Antibody variants against a STAS domain protein from Nitrincola

The target was a STAS domain-containing protein from Nitrincola, or possibly one domain of it. Its site was mostly helical, mixing hydrophobic and charged side chains. Structures and effects on binding here are a prediction model's presumably reasonable guesses, and none was measured.

Target sequence: MSKAEAGIQVIPVAGDLLFSTVVEKRAALLSQIKQFQGPCQLDFSAVGRVDSSALSLWFCCERLALAKGIELTAINTPEDLLAIARLVGVEENLH

Starting antibody Fv: VH: EVQLVESGGGLVQPGGSLRLSCAASEFTFSSFSMSWVRQAPGKGLEWVSVINTSGRTFYADSVKGRFTISRDNSKNTLYLQMNSLRAEDTGVYYCARDFHGVLNYWGQGTLVTVSS VL: DIQMTQSPSSLSASVGDRVTITCQASQDIWDDLNWYQQKPGKAPKLLIFDVDELQTGVPSRFSASGSGTDFTFTISSLQPEDIATYYCHQSYSLPTTFGQGTRLEIK

In silico complex, binder last:
């Protein structure tokens, strides 16, 4: 059950999450998290290809959320991103 | 507020051993990586070791094979076992809460002096 | 290992001055650059993470910028309580490393 039904803000993440694309997506995503101030979910359902930079992007969002006291979760996480997270021992953070 | 309290420092001769502890409270200890960082007197900061939430450990080259980081999540406690101590290991040892590489809270530190 | 070089190693400034400290990484560290404050006799305290994000409770006179290898930390209007040593820190790769520190004093 997603937290969207409890008044949680759902932020869509779309497109490829690769070294070539995440820089611009980082700025936009962090701005959206700051703007909402409350519990957030990142919805990865529209994400295409991923590489290890996708995990770095997620960590950046998690650090911001922690600093601002915002609960942040991931939904619809791509299997390729879960596999990358598994290799470094952080898969549970992406469910 | 997050609290980290180090203990176990002291005076020890070269070749000796010490075990440092860091008692954590006011956060979910098992959800964070934990790091040790040291500071020689009058010097800068040197990262020593990290243990992540899955129990994987990593060490600075200067301490590999001599130091062992560990954690007991049931006791909210981080440890550093220091063996084969050398004079260059002298310094204040801080534990820090580590969130994806960022050390967002630090303890007060415990002094380790390695001297004949 | 990634070397972090801070400039200057020390400085004195007056209350109200704008203070700038620079940090250079020996290789591209992306945005994985953090700043810590260590007041005399105290533990380090995180001020800024991921280049320019202020940690909770840090006054807005602290700011930072940069990317890649070149980073800048700024205190817009120096206050007496800002006497400290400031460290940059790369969290890009292990071993994570700190700059040598910049000791800031008030004239």
């Amino acid at each position: 059950m997603s937290k969207a039904e409890a008044g949680i803000q759902v932020i869509p993440v779309a497109g490829d999450l690769l070294f070539s694309t995440v820089v611009e997506k980082r700025a936009a995503l962090l701005s959206q998290i700051k703007q909402f101030q409350g519990p957030c979910q990142l919805d990865f359902s529209a994400v295409g290809r991923v590489d290890s930079s996708a995990l770095s992007l997620w960590f950046c969002c998690e650090r911001l959320a922690l600093a601002k006291g915002i609960e942040l979760t991931a939904i619809n996480t791509p299997e390729d991103l879960l596999a990358i997270a598994r290799l470094v021992g952080v898969e549970e953070n992406l469910h | 507020e997050v609290q980290l309290v180090e203990s176990g420092g002291g005076l020890v001769q070269p070749g000796g051993s010490l075990r440092l502890s860091c008692a954590a409270s006011e956060f979910t200890f098992s959800s964070f990586s934990m790091s040790w960082v040291r500071q020689a007197p009058g010097k800068g900061l040197e990262w020593v070791s990290v243990i992540n939430t899955s129990g994987r450990t990593f060490y600075a080259d200067s301490v590999k094979g001599r130091f062992t980081i560990s954690r007991d999540n049931s006791k909210n406690t981080l440890y550093l076992q220091m063996n084969s101590l050398r004079a260059e290991d002298t310094g204040v040892y801080y534990c820090a809460r580590d969130f994806h590489g960022v050390l967002n809270y630090w303890g007060q530190g415990t002094l380790v002096t390695v001297s004949s | 290992d990634i070397q972090m070089t801070q400039s200057p190693s020390s400085l004195s400034a007056s209350v109200g001055d704008r203070v700038t400290i620079t940090c250079q990484a020996s290789q591209d560290i992306w945005d994985d650059l953090n700043w810590y404050q260590q007041k005399p006799g105290k533990a380090p305290k995180l001020l800024i993470f991921d280049v320019d994000e202020l940690q909770t409770g840090v006054p807005s006179r602290f700011s930072a910028s940069g990317s890649g290898t070149d980073f800048t930390f700024t205190i817009s209007s120096l206050q007496p309580e800002d006497i400290a040593t400031y460290y940059c820190h790369q969290s890009y790769s292990l071993p994570t490393t700190f700059g040598q520190g910049t000791r800031l004093e008030i004239k």

Heavy- and light-chain residues carry the prefixes H: and L:, and target residues carry none. Numbering runs sequentially along each chain. Each variant was built on and compared with the template, the best design up to that point.

1. H:His100 to Lys, L:Trp30 to Leu and L:Phe49 to Gln came first. The histidine had touched Phe59 and hydrogen-bonded to Glu62 and Arg63, the tryptophan had covered Phe19 and Val22, and the phenylalanine had rested on Arg63, Leu64 and Ala67. Predicted affinity decreased sharply. No reliable pose emerged, perhaps because so much aromatic packing disappeared at once.

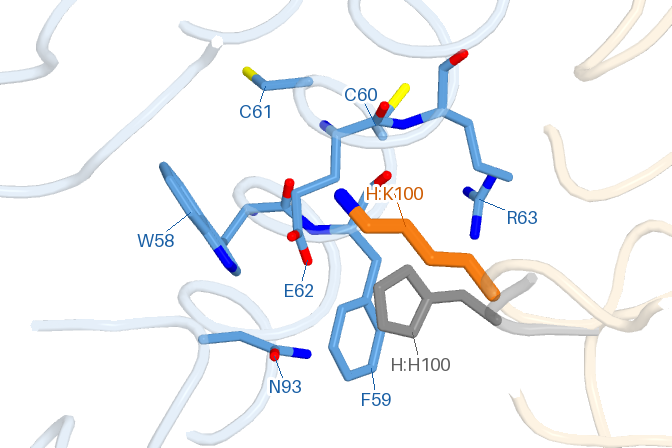
H:His100 to Lys near Phe59, Glu62 and Arg63, overlaid on the template pose, with the old side chain gray, the new orange and the target blue. The close-ups each come from a single predicted structure, whose polar contacts are dashed; a bond that most other predictions lack is treated as absent in the text.

2. The swaps were H:Arg56 to Lys, L:Trp30 to Phe and L:Asp32 to Glu. The old residues had, respectively, hydrogen-bonded to the Leu87 backbone, covered Phe19 and Val22, and grazed Arg63. This variant was predicted to bind better and became the template. The lysine kept the bond, the phenylalanine stayed on Phe19, and the glutamate brushed Ser56 and Arg63. A new bond from H:Ser54 to the Gly89 backbone may have helped, but no swap could be credited alone.

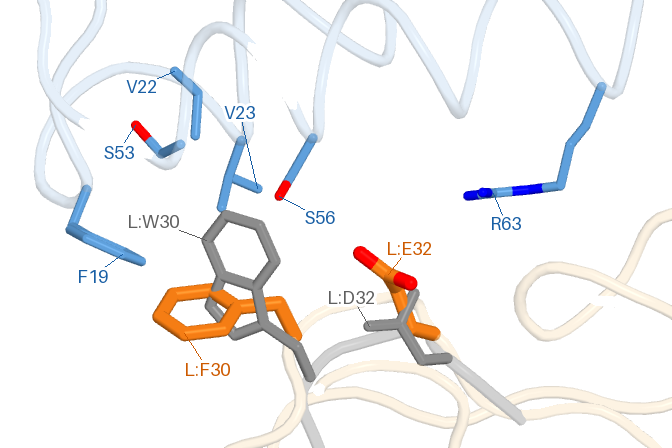
L:Trp30 to Phe and L:Asp32 to Glu near Phe19, Val22, Ser56 and Arg63.

3. L:Glu53 to Tyr changed a CDR-L2 residue that had formed a salt bridge with Lys34. The variant was inferior by the score. Tyrosine lay against Lys34 and Leu64, but that packing apparently did not repay the lost charge pair.

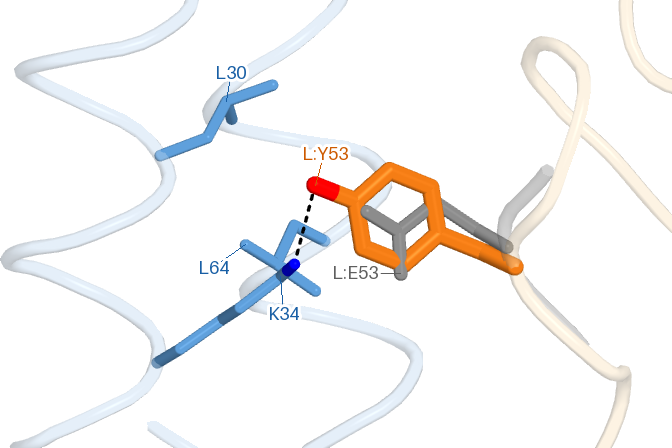
L:Glu53 to Tyr near Leu30, Lys34 and Leu64.

4. H:Asn52 to Phe and H:Ser54 to Ile accompanied L:Phe49 to Tyr. The CDR-H2 pair had hydrogen-bonded to the Val88 and Gly89 backbone, while the framework phenylalanine had covered Arg63, Leu64 and Ala67. Predicted binding was far worse. The complex could not be placed confidently, plausibly because hydrophobic side chains cannot satisfy exposed backbone groups.

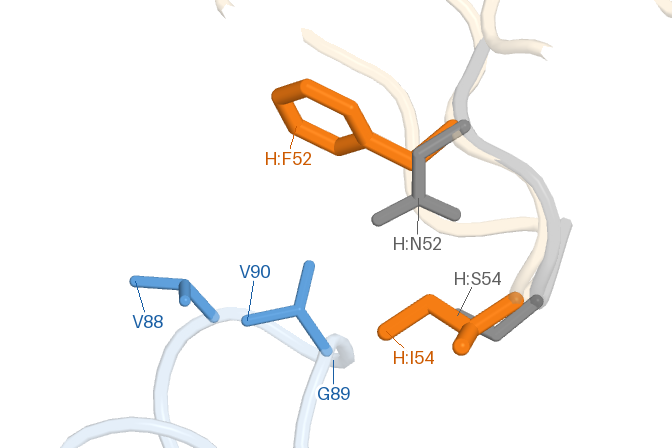
H:Asn52 to Phe and H:Ser54 to Ile near Val88 and Gly89, overlaid on the template pose.

5. H:Ser33 to Gly altered a CDR-H1 position with no steady target contact. Predicted affinity increased, and the swap was carried forward. Glycine made no steady contact either, and H:His100 lost its packing on Arg63, so the contacts did not explain the gain.

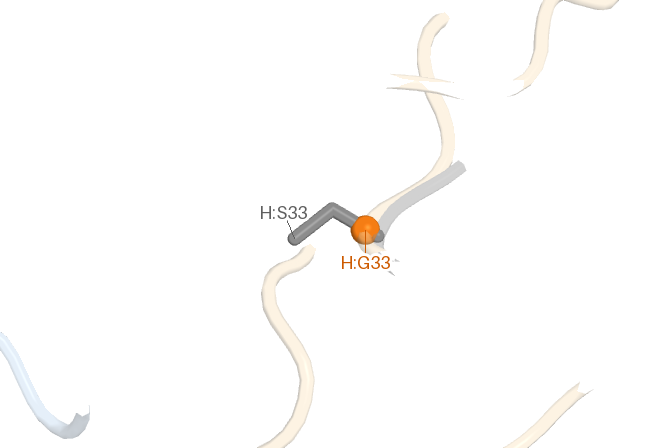
H:Ser33 to Gly, with no target residue close enough to draw.

6. This variant combined H:Ser54 to Leu, H:His100 to Phe and L:Asp31 to Thr. The serine had bonded to Gly89, the histidine to Glu62 and Arg63, and the aspartate had paired with Arg26. It was predicted to bind much more weakly and had no dependable pose. Losing several polar links together was a possible cause.

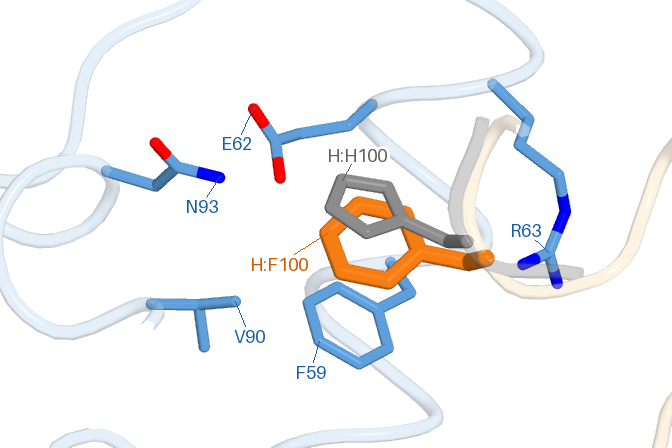
H:His100 to Phe near Phe59, Glu62 and Arg63, overlaid on the template pose.

7. CDR-H3 received H:Phe99 to Tyr, H:His100 to Tyr and H:Val102 to Ile. All had contacted Arg63, with the phenylalanine also on Glu62 and Leu66 and the histidine on Phe59 and Glu62. The result was far inferior by the score. The packing survived, but H:Tyr99 now made the hydrogen bond to Glu62, and H:Tyr100 bonded to Asn93. The contacts showed no clear defect, though the added bulk may have crowded the loop.

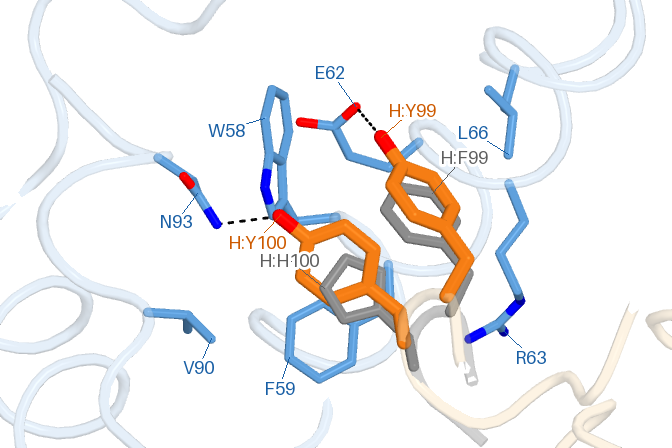
H:Phe99 to Tyr and H:His100 to Tyr near Glu62, Arg63, Leu66 and Asn93.

8. H:Ser54 to Ala, L:Glu32 to Gly and L:Asp50 to Glu came together. The serine had bonded to Gly89, the glutamate had grazed Ser56 and Arg63, and the aspartate had formed a salt bridge with Arg63. The swaps were predicted to impair binding severely. No trustworthy pose remained, and the missing hydroxyl and the lengthened acid were both suspects.

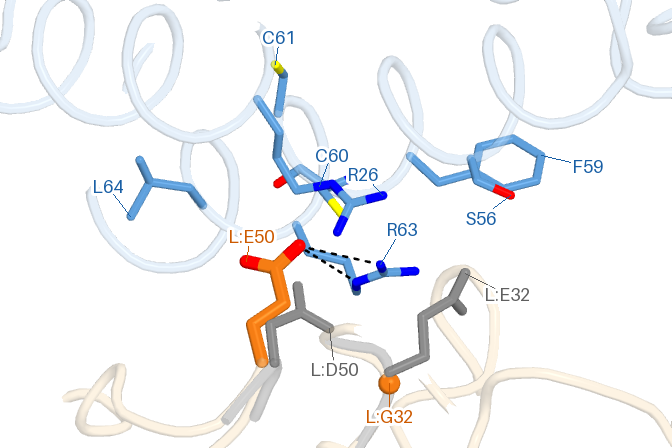
L:Asp50 to Glu and L:Glu32 to Gly near Arg26, Ser56 and Arg63.

9. H:Thr53 to Glu replaced a CDR-H2 residue that had only brushed Gly89. Predicted affinity was essentially unchanged, and the template stayed. The glutamate bonded to Asn93 and L:Asp50 gained packing on Cys60, while H:His100 lost packing on Glu62. These shifts may have cancelled out.

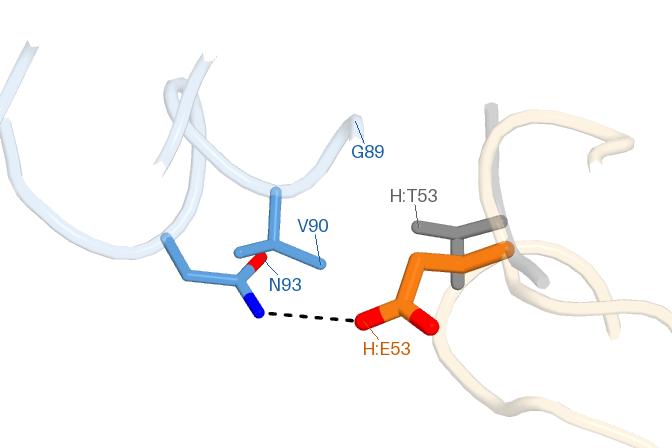
H:Thr53 to Glu near Gly89, Val90 and Asn93.

10. The swaps were H:Phe99 to Ile, H:Val102 to Glu and L:Phe49 to Met. Each old residue had leaned on Arg63, with the rings also reaching Leu66 (heavy chain) and Leu64 and Ala67 (light chain). The variant was predicted to bind far worse. Its pose was uncertain, perhaps because the nonpolar enclosure around Arg63 was disrupted.

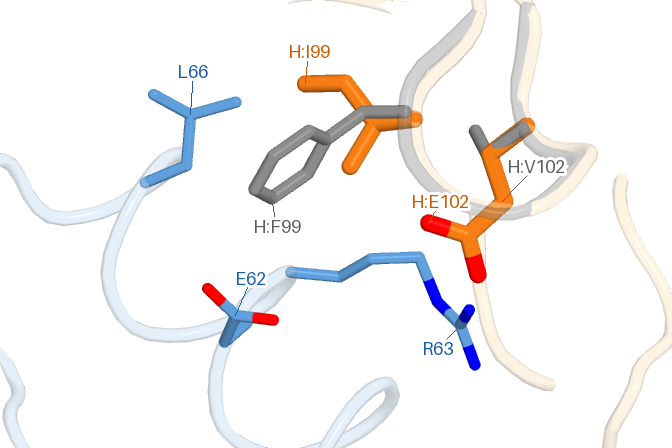
H:Phe99 to Ile and H:Val102 to Glu near Glu62, Arg63 and Leu66, overlaid on the template pose.

11. L:Glu53 to Arg changed the salt-bridge partner of Lys34, and L:Tyr92 to Met changed a CDR-L3 ring lying on Phe19. Predicted affinity fell steeply. No convincing complex formed. Arginine would be expected to repel Lys34, although the lost ring could also have mattered.

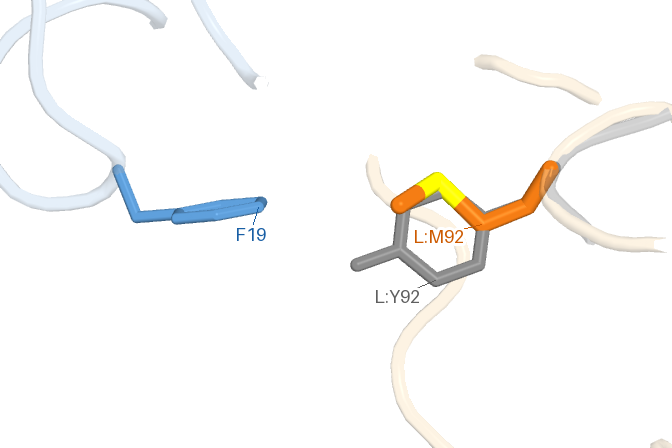
L:Tyr92 to Met near Phe19, overlaid on the template pose.

12. L:Asp50 to Ala was tested alone, at a residue that had packed against Arg63 and formed a salt bridge with it. This single swap was predicted to impair binding greatly. The model found no secure pose, suggesting that this charge pair anchored the interface.

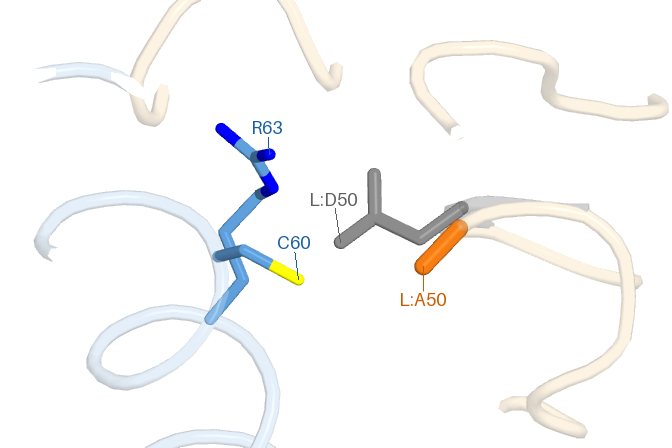
L:Asp50 to Ala near Cys60 and Arg63, overlaid on the template pose.

13. H:Ser54 to Glu, H:Phe99 to Leu and H:Asn104 to Val were combined. The serine had bonded to Gly89, the phenylalanine had covered Glu62, Arg63 and Leu66, and the asparagine had grazed Leu66. By the score, the variant was much inferior. Leucine still held Arg63 and Leu66, and valine touched nothing steadily. The glutamate lost the Gly89 bond and sat near the like charge of Glu92, a likely penalty.

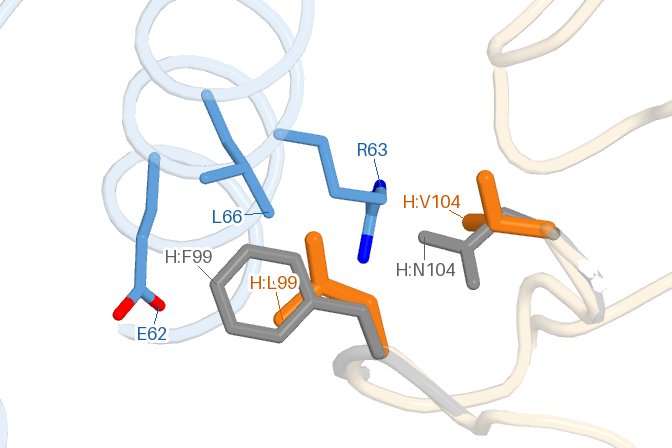
H:Phe99 to Leu and H:Asn104 to Val near Glu62, Arg63 and Leu66.

14. H:Phe99 to Leu joined H:His100 to Arg and L:Phe49 to Leu. The old rings had surrounded Arg63, and the histidine had also bonded to Glu62. Much weaker binding was predicted. The pose was unresolved, possibly through lost packing or an added positive charge beside Arg63.

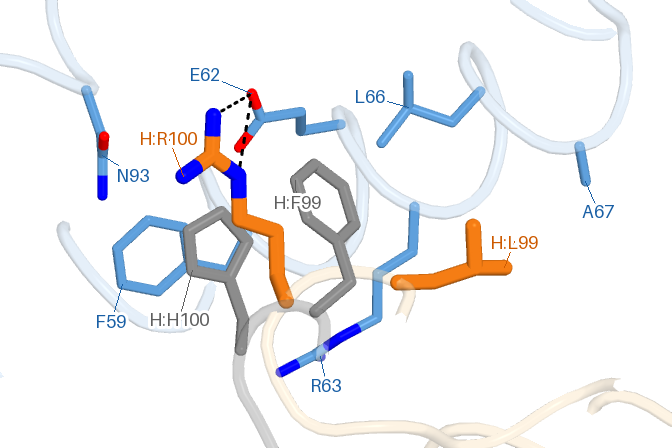
H:His100 to Arg and H:Phe99 to Leu near Phe59, Glu62 and Arg63.

15. H:Phe99 to Val was paired with L:Asp31 to Trp. The phenylalanine had covered Glu62, Arg63 and Leu66, and the aspartate had formed a salt bridge with Arg26. The variant was predicted to bind far more tightly and became the template. Tryptophan spread across Val22, Arg26, Ser56, Leu57 and Cys60, while valine kept packing on Arg63 and Leu66 and bonded to Arg63 through its backbone. Burying the largely nonpolar patch under tryptophan probably outweighed the lost salt bridge, though neither swap was tested alone.

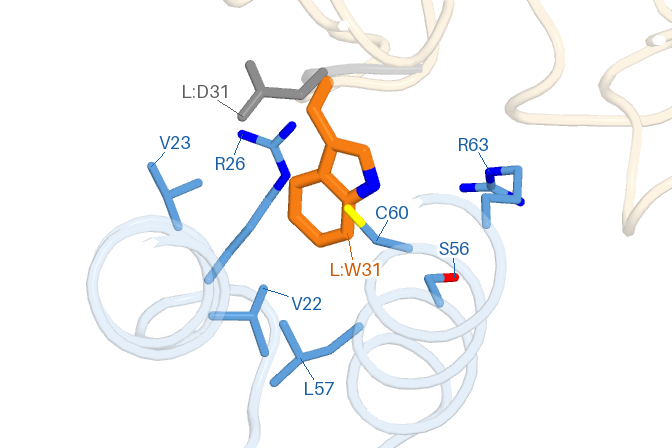
L:Asp31 to Trp near Val22, Arg26, Ser56, Leu57 and Cys60.

16. L:Asp50 to Glu lengthened a residue that had paired with Arg63, touched Cys60 and bonded to Arg26 through its backbone. Predicted affinity decreased greatly. Glutamate formed salt bridges with both arginines, and L:Glu32 also paired with Arg63. However, the backbone bond vanished, as did the contacts of H:Lys56 with Val88, H:His100 with Asn93 and L:Glu53 with Leu64. The extra length may have shifted the whole fit.

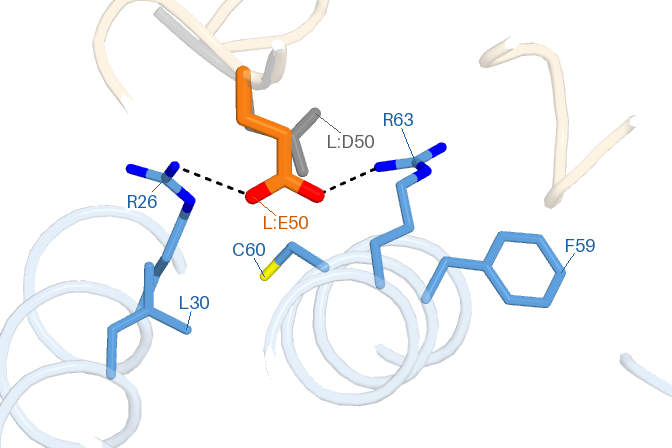
L:Asp50 to Glu near Arg26, Cys60 and Arg63.

Variant 15 was the best overall, with a confidently modelled interface and far better predicted binding than the start. It carried H:Ser33 to Gly, H:Arg56 to Lys, H:Phe99 to Val, L:Trp30 to Phe, L:Asp31 to Trp and L:Asp32 to Glu.

Final design: VH: EVQLVESGGGLVQPGGSLRLSCAASEFTFSSFGMSWVRQAPGKGLEWVSVINTSGKTFYADSVKGRFTISRDNSKNTLYLQMNSLRAEDTGVYYCARDVHGVLNYWGQGTLVTVSS VL: DIQMTQSPSSLSASVGDRVTITCQASQDIFWELNWYQQKPGKAPKLLIFDVDELQTGVPSRFSASGSGTDFTFTISSLQPEDIATYYCHQSYSLPTTFGQGTRLEIK

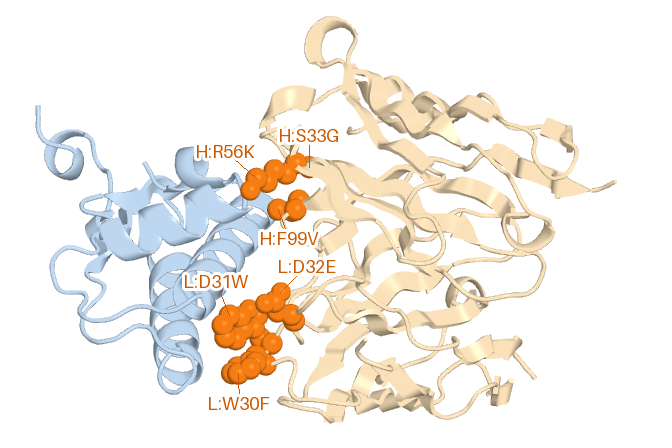
The final complex, with the target pale blue, the antibody pale orange and changed side chains as orange spheres.

The predictions favored an interface centered on Arg63, paired with the short acid L:Asp50 and flanked by H:Val99, H:His100, H:Val102 and L:Phe49. They also favored an acid at L:53 facing Lys34. On evidence from combined swaps only, they preferred tryptophan at L:31 over Val22, Leu57 and Cys60, an aromatic ring at L:30 on Phe19, and hydrogen-bonding side chains at H:52, H:54 and H:56 along the backbone from Leu87 to Gly89. The clearest things to avoid were removing or lengthening the acid at L:50 and losing the acid at L:53. Every variant that replaced H:His100, H:Ser54 or L:Phe49 also fared far worse, though always with other swaps present. Extra hydrogen bonds or salt bridges did not by themselves improve predicted binding.